User: The target is a TetR family transcriptional regulator from Streptomycetaceae: MRPYTRRTPGDGAGDPPGKGDRKERILTAALELFAAKGHSRTTLREIARQADVDPALIHYFYGDKDTLFREAVASRVDLSTLFDGPPADEAESGPTSRGRRLARTLLTVWEDESTRLALVAVYRTGTSDGPIATALRERVDAALASCLDRLAPDEGPPSPMTASLVRAHLNGLVMLRYVFPVEPLASVDFEKLTELLALAVEAPGSRNEGIPGHRERGTAHSCH

The starting design is an 88-residue minibinder: SEKERRKRRDMKLFKSLNKQVNAAVRKLRAGDYAGVDPDDAWDAIEEAYDLIENNADSDDAEIQANVRRLRRAVRALIMLLPPPASLQ

Where do they meet?

Reply: The binder's second helix lies against target Thr43 to Arg45 and Pro55 to Asp64. Its proline-rich tail reaches target Arg22, Leu57, Tyr60 and Phe61, and several binder residues gather around target Tyr4. All structures and binding effects here are computed rather than measured, and may be mistaken. The starting design is our first reference.

User: In the binder's tail, Ser86 hydrogen-bonds to target Asp54 and, through its backbone, Arg22. Does S86A make this a weaker binder?

Reply: Not weaker, just equivalent in the prediction. Ala86 has no lasting contact and the binder sits differently, so those bonds seem dispensable. The reference stays.

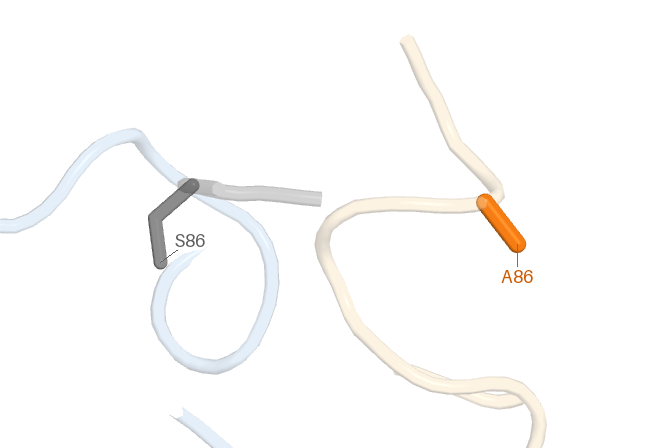
S86A, with the old binder laid onto the new pose, the old side chain gray and the new orange; target residues, blue when drawn, are too distant here. These views use one predicted model apiece and draw its polar contacts as dashes; the text goes by what most predictions agree on, which may be fewer bonds.

User: Binder Asp57, in a loop, has no stable target contact. Compared with the reference, does D57S improve binding?

Reply: No, predicted binding is on a par. Serine makes no stable contact either, suggesting this charge matters little.

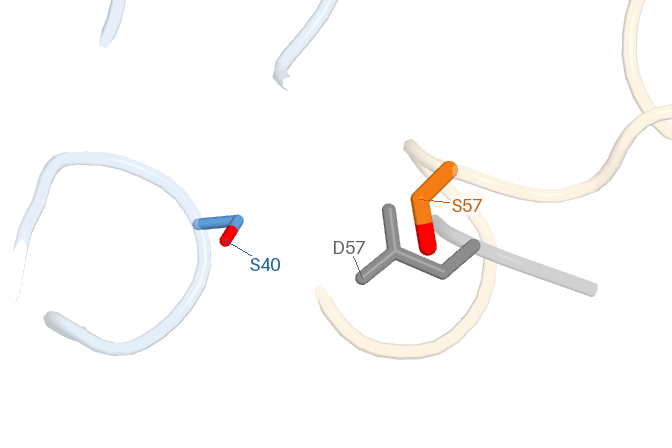
D57S, with target Ser40.

User: Glu53, in the binder's second helix, rests against target Thr43 and Leu44 and hydrogen-bonds to the latter's backbone. Would E53H strengthen the grip?

Reply: No, it greatly weakens the predicted grip, leaving no reliable placement on the target. Histidine probably cannot reproduce the reach and charge that suit glutamate to a backbone NH.

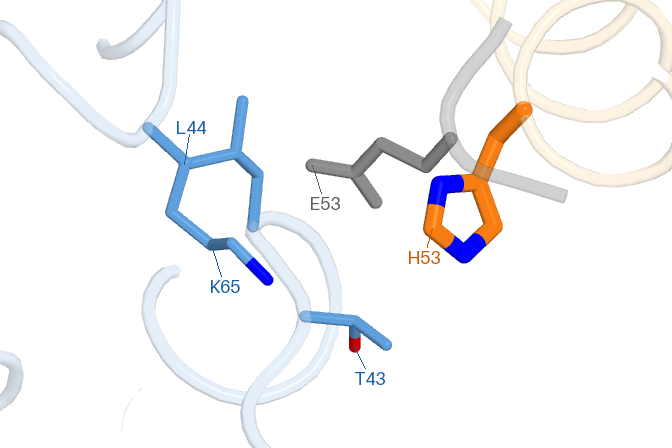
E53H, with target Thr43, Leu44 and Lys65.

User: Binder Tyr33, in a loop, lies against target Pro3 and Tyr4. Describe the predicted binding consequence of Y33D.

Reply: None. Aspartate gives up those contacts, so the ring apparently contributes little.

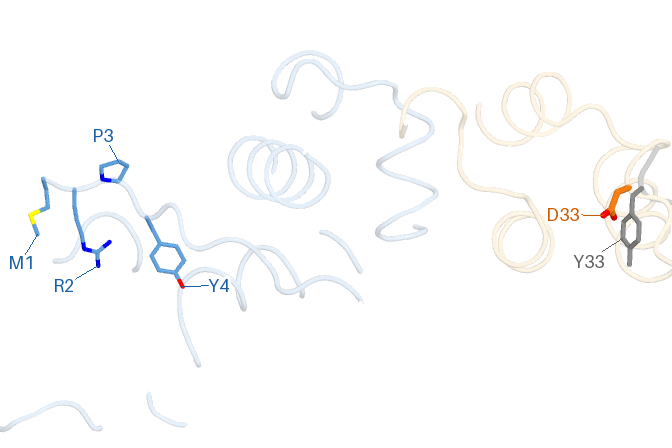
Y33D, with target Met1, Arg2, Pro3 and Tyr4.

User: Met79, late in the binder's third helix, grazes target Arg7. Does M79P make a weaker binder?

Reply: Not weaker; predicted to be stronger, in fact. Pro79 also just grazes Arg7, while binder Asp50 now packs against its salt-bridge partner, target Arg45. The local contacts don't explain the gain, though proline's rigidity may help end the helix and orient the tail. This candidate becomes the reference.

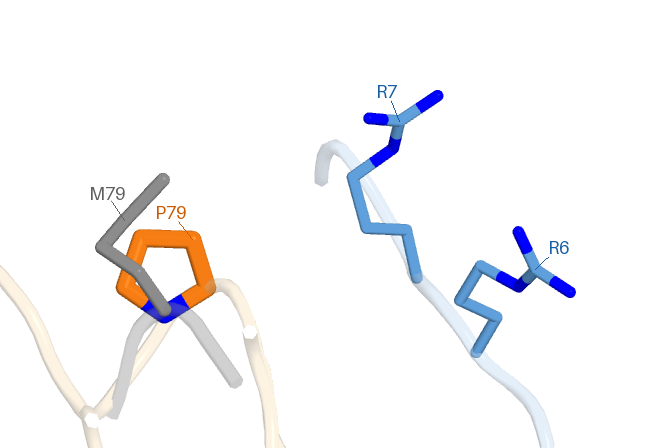
M79P, with target Arg6 and Arg7.

User: Tyr49, in the binder's second helix, presses on target His59 and Asp64 and hydrogen-bonds to the Gly63 backbone. Does Y49S improve on the new reference?

Reply: Yes, predicted binding improves greatly. Ser49 only brushes target Leu44 and His59. Binder Ile78 gains contact with target Gly63, while binder Glu53 loses its packing against Leu44 but keeps the hydrogen bond. The bulky ring may have kept the helices from settling onto the target. The reference now carries M79P+Y49S.

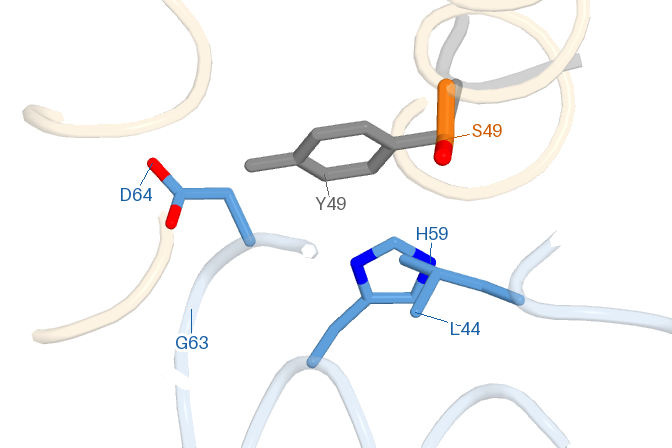
Y49S, with target Leu44, His59, Gly63 and Asp64.

User: Binder Glu53 still meets target Thr43 and the Leu44 backbone. Would E53R strengthen the grip?

Reply: No, the modelled grip is far weaker, and no convincing complex emerges. Arginine's side chain cannot accept that hydrogen bond, and its charge may be repelled by target Arg45 and Lys65. Like the histidine candidate, this points to a need for the carboxylate.

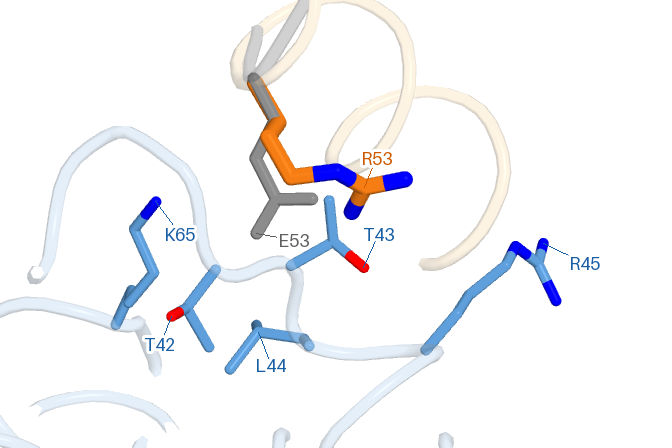
E53R laid onto the earlier design's pose, with target Thr43, Leu44, Arg45 and Lys65.

User: Neighboring binder Asn54 has no lasting hold on the target. What is the predicted effect of N54A?

Reply: None. Alanine also stays clear, so this helix position seems to lie outside the interface.

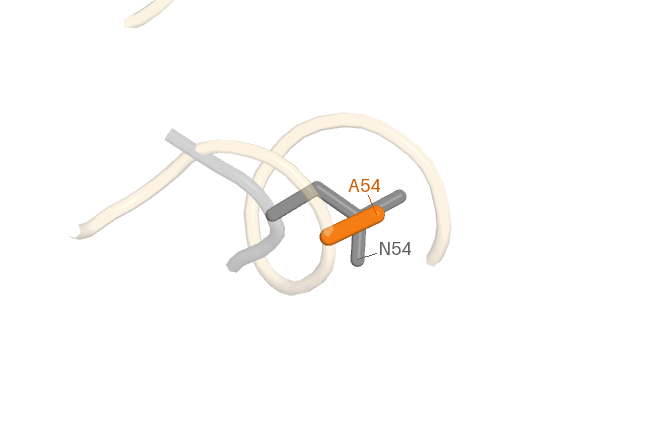
N54A, with no target residue close enough to draw.

User: Leu80, in the binder's third helix, lightly touches target Tyr4. Does L80A weaken binding?

Reply: No, it is computed to be equivalent. Ala80 loses that touch, and binder Pro84 comes off target Leu57. Both contacts appear expendable, and the reference stands.

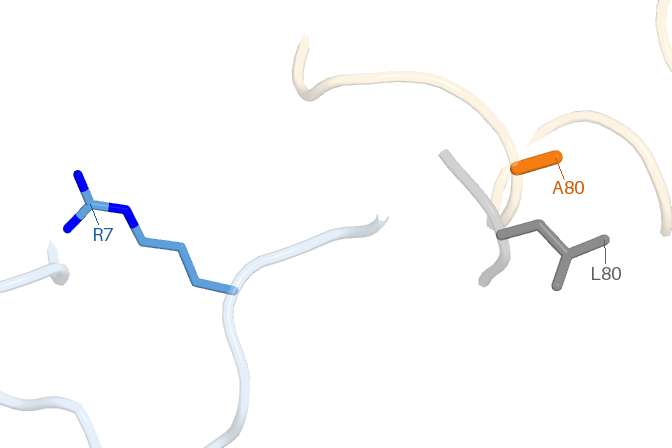
L80A, with target Arg7.

User: Leu81 begins the binder's tail and has no consistent target contact. Against the reference, does L81W improve binding?

Reply: No, predicted binding declines sharply, and the binder cannot be placed with confidence. No lost contact at this position explains it. The larger tryptophan might disturb the binder's own packing or the path of its tail.

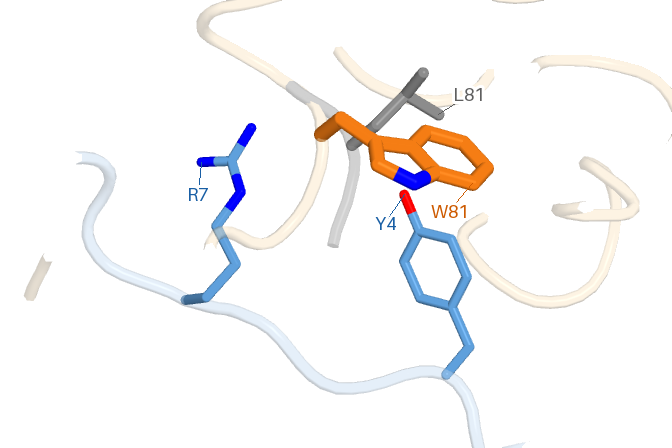
L81W laid onto the earlier design's pose, with target Tyr4 and Arg7.

User: Trp42, in the binder's second helix, sits against target Ala56, His59 and Tyr60. Would W42E tighten the grip?

Reply: No, the expected grip is much weaker. The binder shifts, and Glu42 retains only Tyr60. A charged carboxylate is probably a poor substitute for a broad ring on this largely aromatic patch.

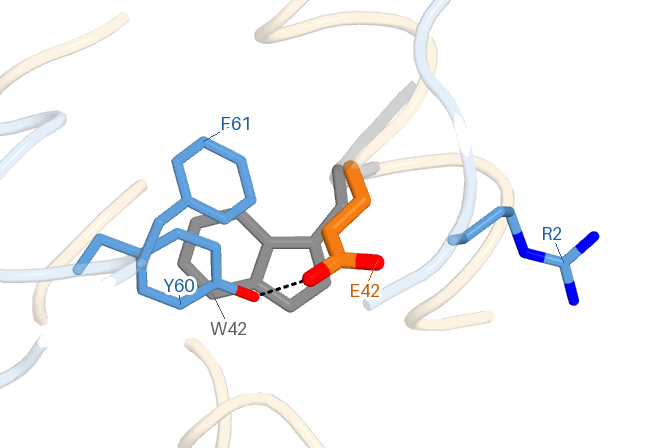
W42E, with the old binder laid onto the new pose and target Arg2, Tyr60 and Phe61.

User: Binder Ser49 skims target Leu44 and His59. Give the predicted consequence of S49T.

Reply: None. Threonine packs against His59 with no clear benefit. There seems to be room for an extra methyl group where tyrosine's ring fits less well. Serine stays in the reference.

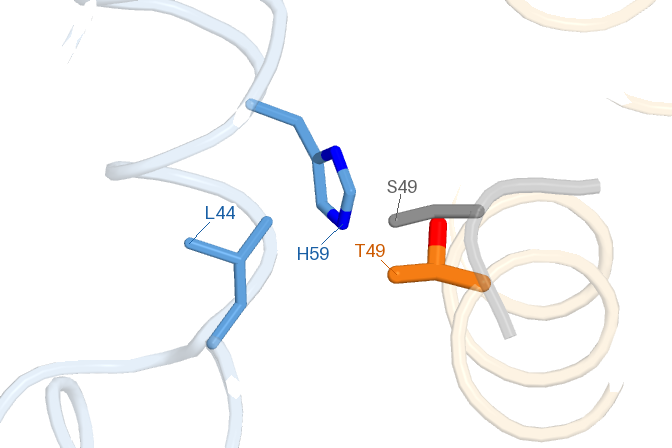
S49T, with target Leu44 and His59.

User: Gln88, at the binder's C-terminus, makes no stable target contact. Is the Q88D candidate a weaker binder?

Reply: Not weaker, just equivalent as modelled. Asp88 grazes target Arg22. Elsewhere, binder Asp39 gains a salt bridge to target Arg2, and binder Glu46 loses contact with target Pro55. These changes may be minor or may cancel out.

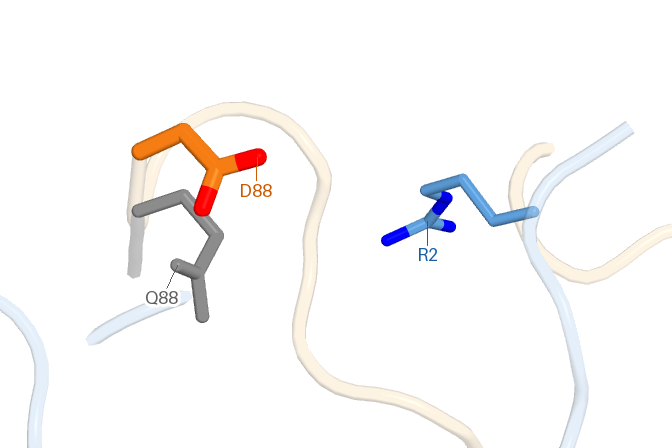
Q88D, with target Arg2.

User: Pro38, early in the binder's second helix, rests on target Tyr4. Does P38W bind better than the reference?

Reply: No, predicted binding is on a par. Despite its size, tryptophan finds no lasting contact, suggesting that proline's contribution is small.

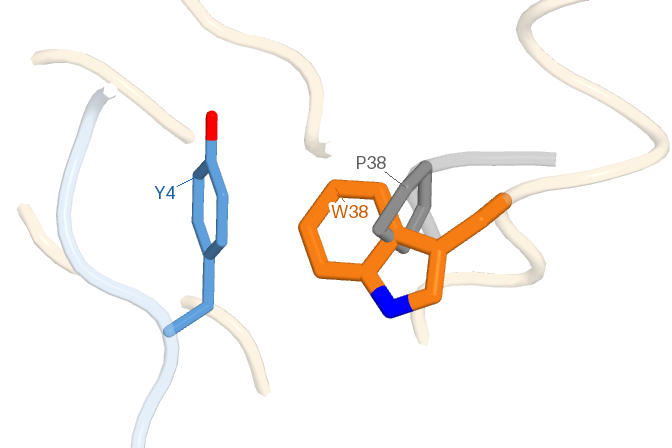
P38W, with target Tyr4.

User: In the reference, binder Tyr33 also leans on target Tyr4. Would Y33G strengthen the grip?

Reply: No, computed binding stays roughly where it is. Glycine loses the contact, as aspartate does, again implying that the ring is optional.

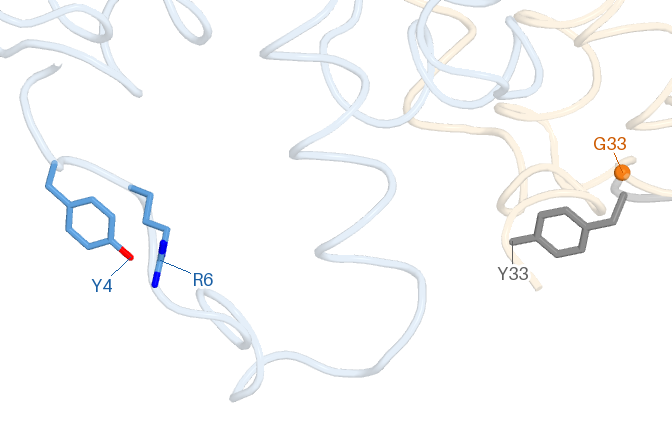
Y33G, with target Tyr4 and Arg6.

User: Which candidate is best overall?

Reply: M79P+Y49S, predicted to bind far better than the start, with a confidently modelled interface: SEKERRKRRDMKLFKSLNKQVNAAVRKLRAGDYAGVDPDDAWDAIEEASDLIENNADSDDAEIQANVRRLRRAVRALIPLLPPPASLQ

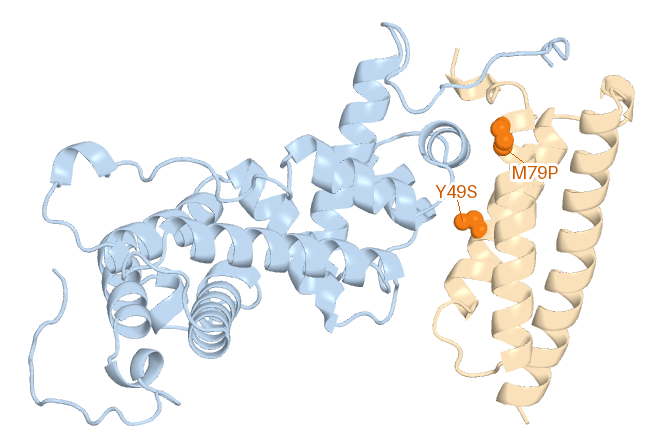
The whole final complex, target pale blue and binder pale orange, with the side chains changed by M79P+Y49S as orange spheres.

User: What does this target want from a binder?

Reply: The predictions favor a helix anchored by a large aromatic, Trp42, on target Ala56, His59 and Tyr60, and by a carboxylate, Glu53, at the target's Leu44 backbone. Between them, binder position 49 does best with something small, serine or threonine. Proline is preferred to methionine at binder position 79.

The modelled interface also pairs binder Glu46 and Asp50 with target Arg45, and binder Arg75 with target Asp64. Nonpolar binder Ile45 and Ile78 meet target His59, while the tail's Pro83, Pro84 and Leu87 cover the patch around target Tyr60. No candidate edits these, so their importance is inferred from contacts alone.

Binder positions 33, 38, 54, 57, 80, 86 and 88 tolerate the replacements tried, without clear gain. The predictions favor avoiding histidine or arginine at binder position 53, glutamate at 42, and bulky rings such as tyrosine at 49 or tryptophan at 81.